# Designing a minibinder against a Streptomyces GntR regulator

The target is a GntR family transcriptional regulator from Streptomyces.

Target sequence: MLDFHLDRRSGLPTYLQLARQVEQALRLGMLKPGDQLPTAKEVVGQLAINPNTVHKAYRELDRMGLVEARPGRGTFILRGLGGPTAEQRPKLRDELARWIDAAFADGMEPADVHALFDAVMRARLNPREERPE

Starting binder: NPLSEEEKRRAREEAAALKERFLREAERIKSGGDDEKSMAAMNDFFFEYYDLFNKYGGDPEARKVLDDLLDEMSAAYDEADALIKRRAQ

Predicted complex (target, then binder):
């Protein structure tokens, strides 16, 4: 179910990339409490990375209280993130998809889309600081 | 799953043996040995750790031994990896 990917040009350590992808899956409702994460052997086989990287990623998630290693059974999700499930936000998902499609049609590159989204998010979190006079 | 006293002893012995083999490979890297071969061996030893964890990790005492082992293996691996990267520069 969960397929990991790596950005080898990223400055983010590989183990944090894996941990962040699990967090994202939890926020999007792709992983739920009780779900099992891939085994270290599966992740190593899929990504050709060392097993220590997987251990560190799963240890980071354990420190966050999101997962638990259960001997003989695997590593399991303990709780979700993001409050309401992604299943309850189909309109917002569709609106965002349409916005992204429009942005690409307007000639924006993915990096431009990310930059704009981040800027708008920052302005919404701090409206007085970002408001033009 | 609680373990008998004999099983706990075996868990400690197997953990110590794995630790010794792992640290020996890390030491070979520090001594200028075959880095690729030693790193491959250490990767295999992480899978052996999982086997020990699955076999013994249900017992609280064995679990603590195995958690400590993993911390030590991870730290030694990171040190060896950093040394290899420094030598390649």
């Amino acid at each position: 179910m969960l397929d990991f990917h790596l950005d080898r040009r990223s400055g983010l350590p590989t183990y944090l990339q894996l941990a962040r992808q699990v967090e994202q899956a939890l926020r999007l409702g792709m992983l739920k409490p009780g779900d099992q994460l891939p085994t270290a052997k599966e992740v190593v086989g899929q990504l050709a990375i060392n097993p220590n990287t997987v251990h560190k990623a799963y240890r980071e998630l354990d420190r966050m209280g999101l997962v638990e290693a259960r001997p003989g059974r695997g590593t399991f999700i303990l709780r979700g993130l993001g409050g309401p499930t992604a299943e309850q936000r189909p309109k917002l998902r569709d609106e965002l998809a349409r916005w992204i499609d429009a942005a690409f049609a307007d000639g924006m590159e993915p990096a431009d889309v990310h930059a704009l989204f981040d800027a708008v998010m920052r302005a919404r979190l701090n409206p007085r600081e970002e408001r033009p006079e | 799953n609680p373990l008998s006293e004999e099983e706990k002893r075996r868990a400690r012995e197997e953990a110590a043996a794995l630790k010794e083999r792992f640290l020996r490979e890390a030491e070979r890297i520090k001594s200028g040995g075959d880095d690729e071969k030693s790193m491959a061996a250490m990767n295999d030893f992480f899978f052996e750790y999982y086997d020990l964890f699955n076999k013994y990790g249900g017992d609280p005492e064995a679990r603590k031994v195995l958690d400590d082992l993993l911390d030590e293996m991870s730290a030694a691996y990171d040190e060896a990896d950093a040394l290899i990267k420094r030598r390649a520069q």

All structures and outcomes here are predictions from computer models, and none has been checked by experiment.

## The binder's second and third helices

Q: What does Y77F+D78N, in helix 3, do to the starting design?

A: It underperforms badly in silico, with no reliable bound arrangement. Binder Tyr77 originally lies against target Asn50 and Asn52, while binder Asp78 hydrogen-bonds to Asn52 and forms a salt bridge with target Lys56. Removing a hydroxyl and a charge may leave this polar patch poorly matched.

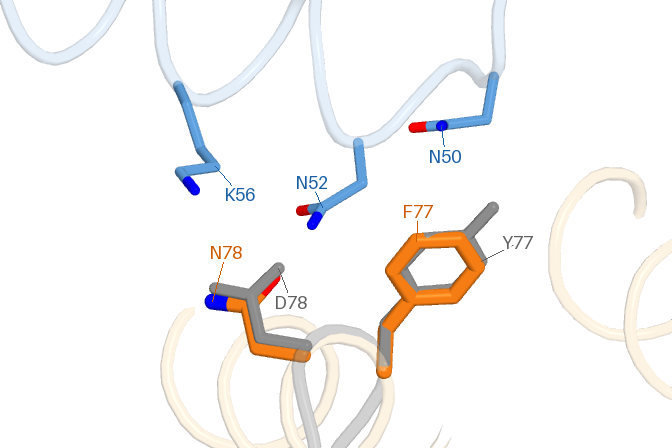
Y77F+D78N overlaid on the earlier pose near target Asn50, Asn52 and Lys56, with old side chains gray, new ones orange and target residues blue. In every panel, a dashed line is a polar contact in that particular model; the text goes by what most predictions agree on, which may be fewer bonds.

Q: How does N43V+F46W+L70F+S74L fare?

A: Computed binding drops sharply, and placement becomes uncertain. In the starting design, these binder residues meet target Pro51, Asn52 and His55. The larger side chains may crowd that surface, and binder Leu74 cannot reproduce the serine's hydrogen bond to target Asn52.

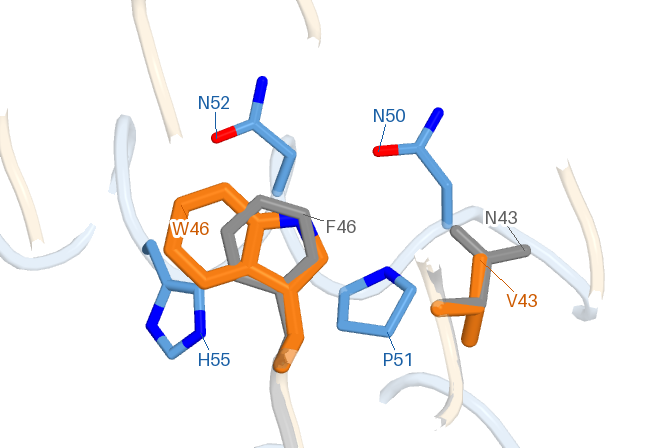
F46W and N43V overlaid on the earlier pose near target Pro51, Asn52 and His55.

Q: What about N43D+S74T?

A: This mutant is far inferior by the score and has no dependable pose. Binder Asp43 would put a charge against target Pro51, while binder Thr74 adds a methyl group beside the hydroxyl that bonds to target Asn52. Either swap could be responsible.

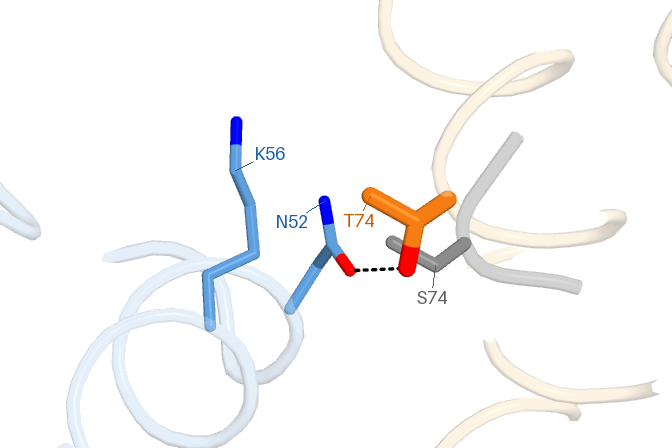
S74T near target Asn52 and Lys56.

Q: What follows from F47W+Y50L+N54K+D71E?

A: It is predicted to weaken binding greatly, leaving the docking unresolved. Binder Phe47 normally covers target Lys41, Val44 and Pro51, and binder Tyr50 touches target Ala40 and hydrogen-bonds to His55. Resizing both may spoil the fit. The other swaps alter the binder's partners for target Gly72 and Arg59.

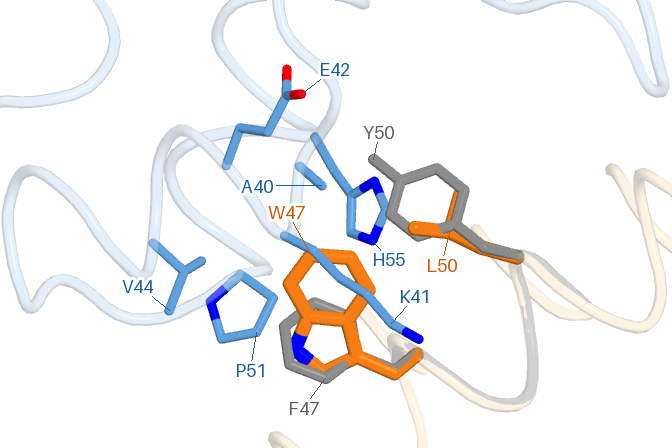
F47W and Y50L overlaid on the earlier pose near target Ala40, Val44, Pro51 and His55.

Q: How does F53E+L70M compare?

A: It is expected to hurt considerably, and no convincing complex forms. Binder Phe53 starts against target Ala69 and Pro71, nonpolar neighbors that probably suit a ring better than a carboxylate. Replacing binder Leu70, which touches target His55, may also contribute.

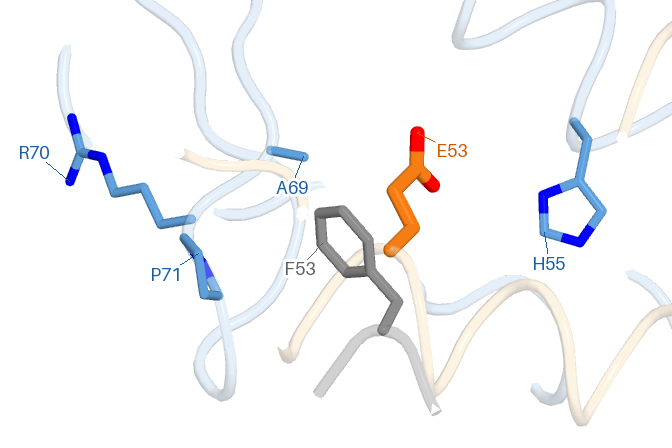
F53E near target His55, Ala69 and Pro71.

## Position 50 and the edges of the interface

Q: What happens with L52I+N54D, in helix 2?

A: The mutant outperforms the start in silico and becomes the best design so far. Binder Asp54 keeps the asparagine's contact with target Gly72, including the hydrogen bond to its backbone. Binder position 52 stays off the interface. These unchanged contacts do not explain the gain.

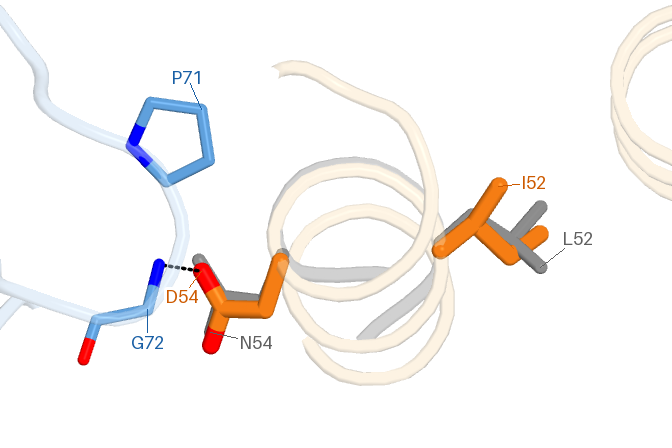
N54D and L52I, with target Pro71 and Gly72.

Q: With those swaps carried forward, what does Y50F do?

A: Computed binding goes down steeply. In the best design so far, binder Tyr50 touches target Ala40 but no longer holds its hydrogen bond to His55. Phe50 touches both, and binder Tyr77 gains a hydrogen bond to target Asn50, so the contacts do not account for the decline.

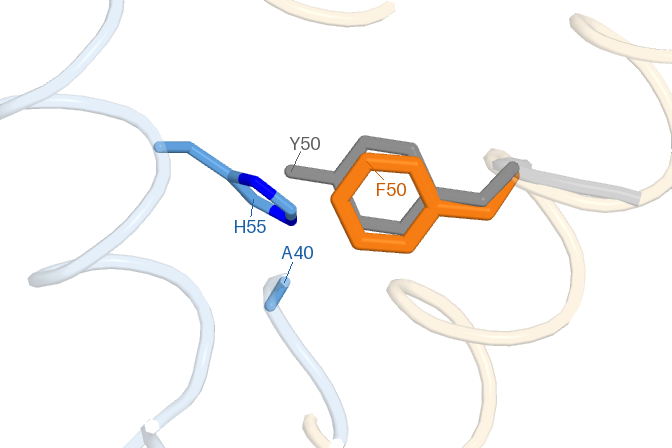
Y50F beside target Ala40 and His55.

Q: How does G58P+R63Y, in a loop and helix 3, perform?

A: It underperforms by a wide margin and cannot be placed reliably. Binder Gly58 only grazes target Pro71, but proline could distort its loop. Binder Tyr63 also gives up the arginine side chain that hydrogen-bonds to the backbone of target Ala69.

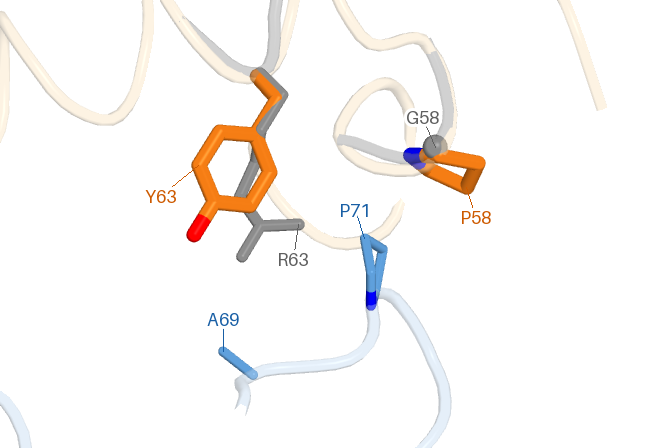
R63Y and G58P overlaid on the earlier pose near target Ala69 and Pro71.

Q: What is the effect of D81E, late in helix 3?

A: It is predicted to strengthen binding and is carried forward. Binder Asp81 has no lasting target contact, whereas glutamate, one methylene longer, hydrogen-bonds to target Asn50. That reach plausibly explains the gain, although binder Arg63 loses its bond to target Ala69.

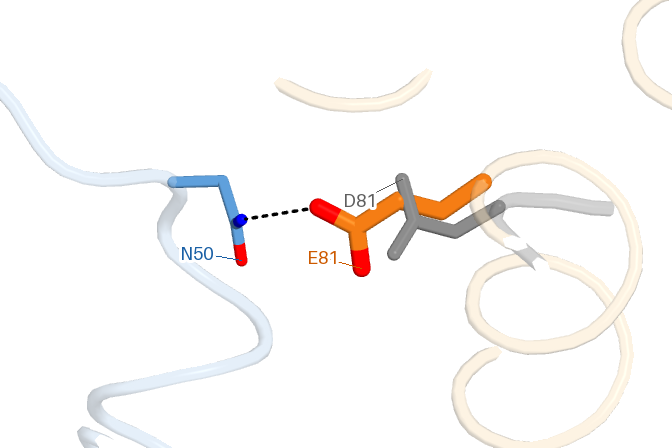
D81E beside target Asn50.

## The binder's N-terminus and helix 2

Q: Does P2I change anything?

A: Computed binding stays about level, so the swap is not kept. Binder position 2 sits in the N-terminal loop, and neither residue engages the target.

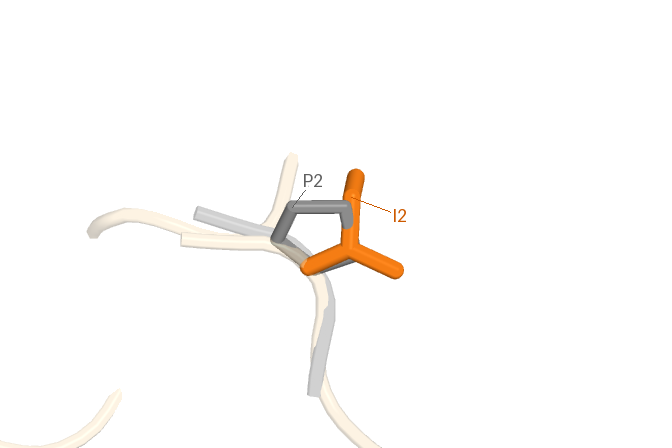
P2I, with no target residue near enough to draw.

Q: And D35P, early in helix 2?

A: The mutant ties with the best design so far by the score and is set aside. Binder position 35 remains clear of the target. Binder Arg63 regains its bond to target Ala69, without evident benefit.

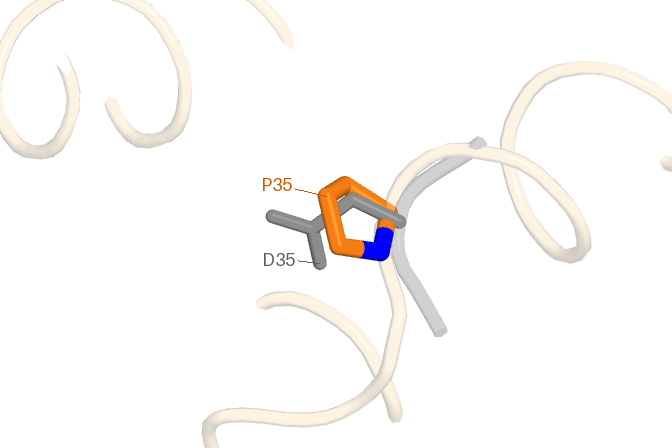
D35P, with no target residue within drawing range.

Q: What comes of D44A+Y50F?

A: The pair is expected to hurt a great deal. Binder position 44 makes no persistent contact either way, and binder Phe50 touches target Ala40 just as tyrosine does. The contacts again leave the loss unexplained.

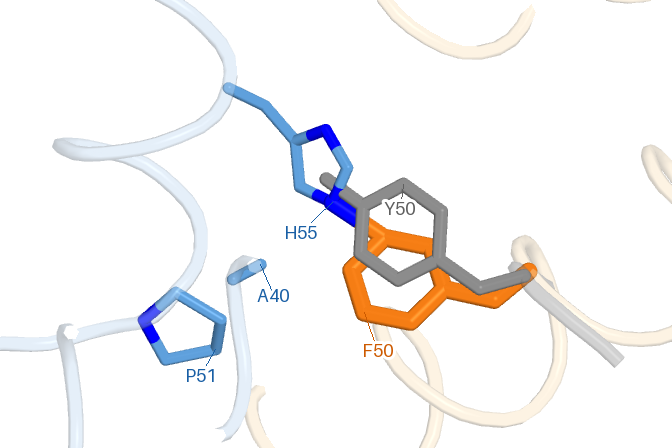
Y50F near target Ala40, Pro51 and His55.

Q: How does S4T+D44A+Y49M+Y50F fare?

A: It is superior by the score and becomes the best design so far. The pose shifts, and binder Phe50 now spans target Ala40, Pro51, Asn52 and His55, a largely uncharged surface suited to a ring. Binder Phe53 moves from target Ala69 and Pro71 to His55 and Arg59. Binder Asp54 gives up its hydrogen bond to target Gly72 and rests against Pro71.

Only S4T and Y49M separate this mutant from the previous one, and neither site contacts the target. They seem to act indirectly, perhaps because replacing the neighboring Tyr49 lets binder Phe50 settle differently, but their effects are not isolated.

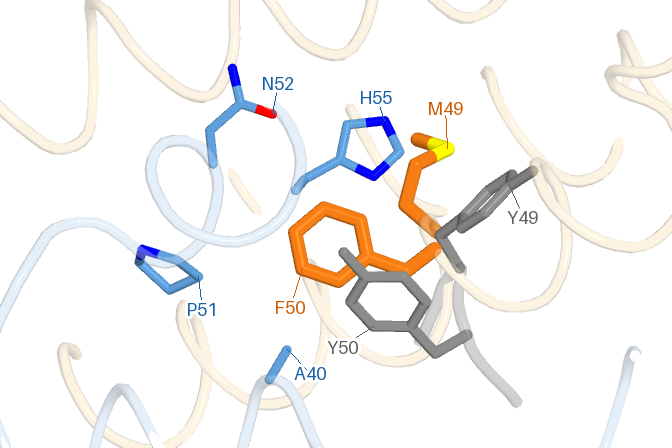
Y50F and Y49M, with target Ala40, Pro51, Asn52 and His55.

## The faces toward target Pro51, His55 and Arg59

Q: On this new background, what does N43D+F50T+D54K+Y77L do?

A: Computed binding falls heavily, with no trustworthy pose. Binder Phe50 and Tyr77 both cover target Pro51, and smaller replacements probably leave gaps. The mutant also adds a charge beside that proline and reverses another beside target Pro71.

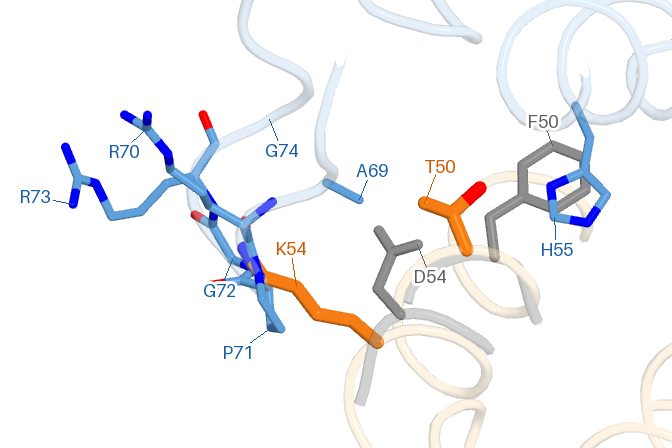
F50T and D54K overlaid on the earlier pose near target His55, Pro71 and Gly72.

Q: What about F47L+F50K+K55E+D67P?

A: It is far inferior by the score, and its position on the target is unclear. Binder Phe47 and Phe50 lose the rings that cover target Ala40 and Pro51. Binder Pro67 removes a salt bridge to target Arg59 and may kink helix 3. Binder Lys55 only brushes target Pro71, so its swap may matter less.

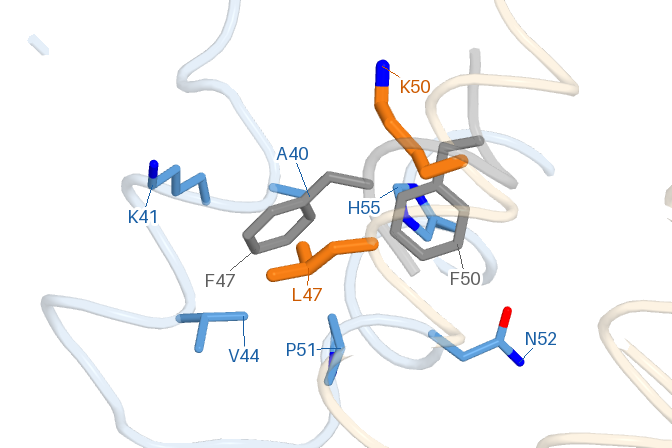
F50K and F47L near target Ala40, Val44, Pro51 and His55.

Q: How does E81Y compare?

A: Predicted binding is essentially unchanged, and glutamate stays. In the shifted pose, binder Glu81 merely skims target Ala48, and tyrosine finds no stable partner. The position now appears peripheral.

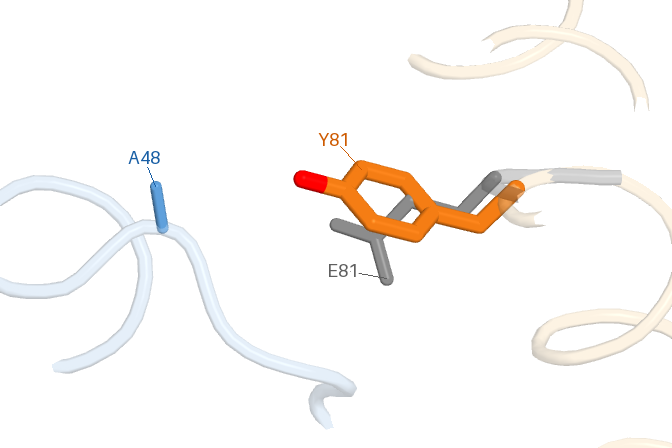
E81Y near target Ala48.

Q: What results from F53N+D54T?

A: The pair is predicted to weaken binding severely, and the complex becomes doubtful. Binder Phe53 lies against target His55 and Arg59, whose flat side chains suit an aromatic partner, and asparagine is probably too small to substitute. The change at binder position 54, beside target Pro71, may add to the loss.

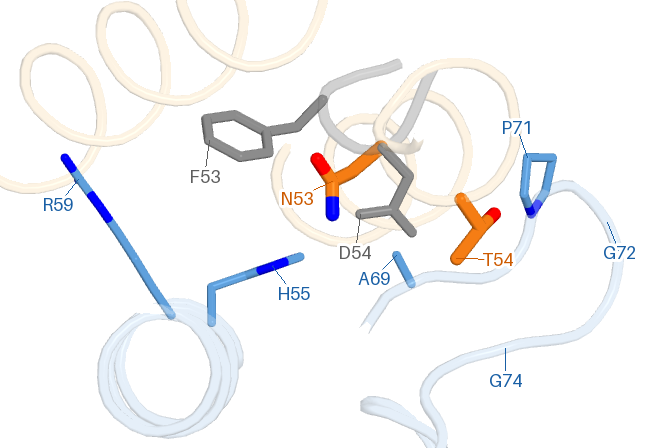
D54T and F53N near target His55, Arg59 and Pro71.

Q: How does T4S+E14K+M49A+F53H perform?

A: It underperforms in silico. Binder His53 still meets target His55 and Arg59, and the other swapped sites remain off the interface. However, binder Phe47 loses target Pro51, and binder Leu70 loses target His55. The fit seems looser, though no single swap can be blamed.

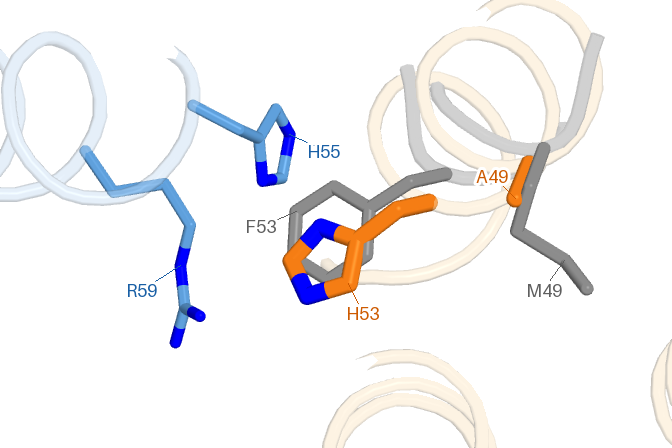
F53H and M49A, with target His55 and Arg59.

Q: What does F50Y+D67K+L70R+E81Q do?

A: It is expected to hurt substantially, and no credible pose emerges. Binder Lys67 replaces the salt bridge to target Arg59 with likely repulsion, and binder Arg70 puts a charge where leucine meets target His55. Restoring the hydroxyl at binder position 50 may not suit the shifted pose, while position 81 probably matters little.

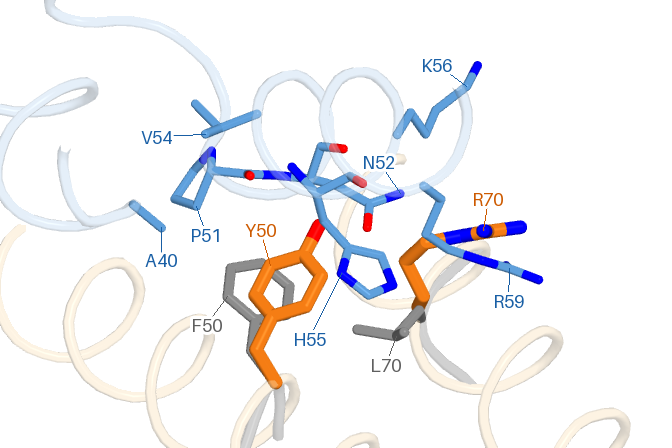
F50Y and L70R overlaid on the earlier pose near target Pro51, His55 and Arg59.

## The final interface

The best design overall carries S4T+D44A+Y49M+Y50F+L52I+N54D+D81E. It far outperforms the start in silico, and its interface is predicted with confidence.

Final binder: NPLTEEEKRRAREEAAALKERFLREAERIKSGGDDEKSMAAMNAFFFEMFDIFDKYGGDPEARKVLDDLLDEMSAAYDEAEALIKRRAQ

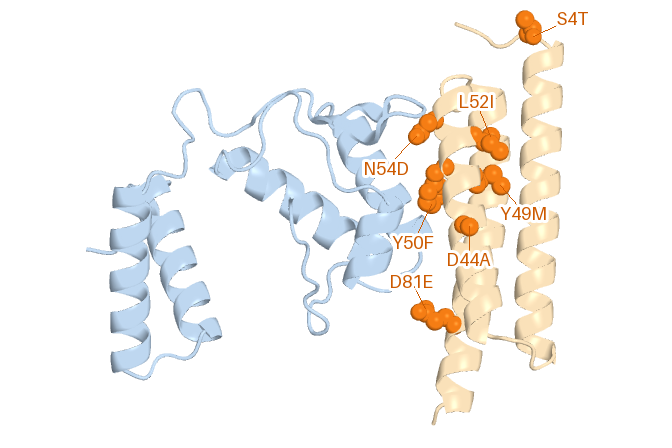
The final complex, with the target pale blue, the binder pale orange and side chains that differ from the start as orange spheres.

## What this target wants

The predictions favor an aromatic face on binder helix 2. Phe46, Phe47 and Phe50 surround target Pro51, with Phe47 also reaching target Val44, while Phe53 lies against target His55 and Arg59. Phe50 is favored only in context, since it comes out ahead of tyrosine only when S4T and Y49M are also present. Neutral Asn43 and short Asp54 flank this face, against target Pro51 and Pro71 respectively.

On binder helix 3, the models favor acidic Asp67 opposite target Arg59, nonpolar Leu70 against target His55, and Tyr77 over target Asn50 and Pro51. Small, polar Ser74 and Asp78 supply hydrogen bonds to target Asn50. Binder position 81 accepts either glutamate or tyrosine in the final pose.

The predictions argue against shrinking or charging the aromatic face, enlarging binder position 74, adding positive charge near target Arg59, and placing proline at binder position 58 or 67. These cautions come from combined swaps, so they describe patterns and do not establish the cost of any single change.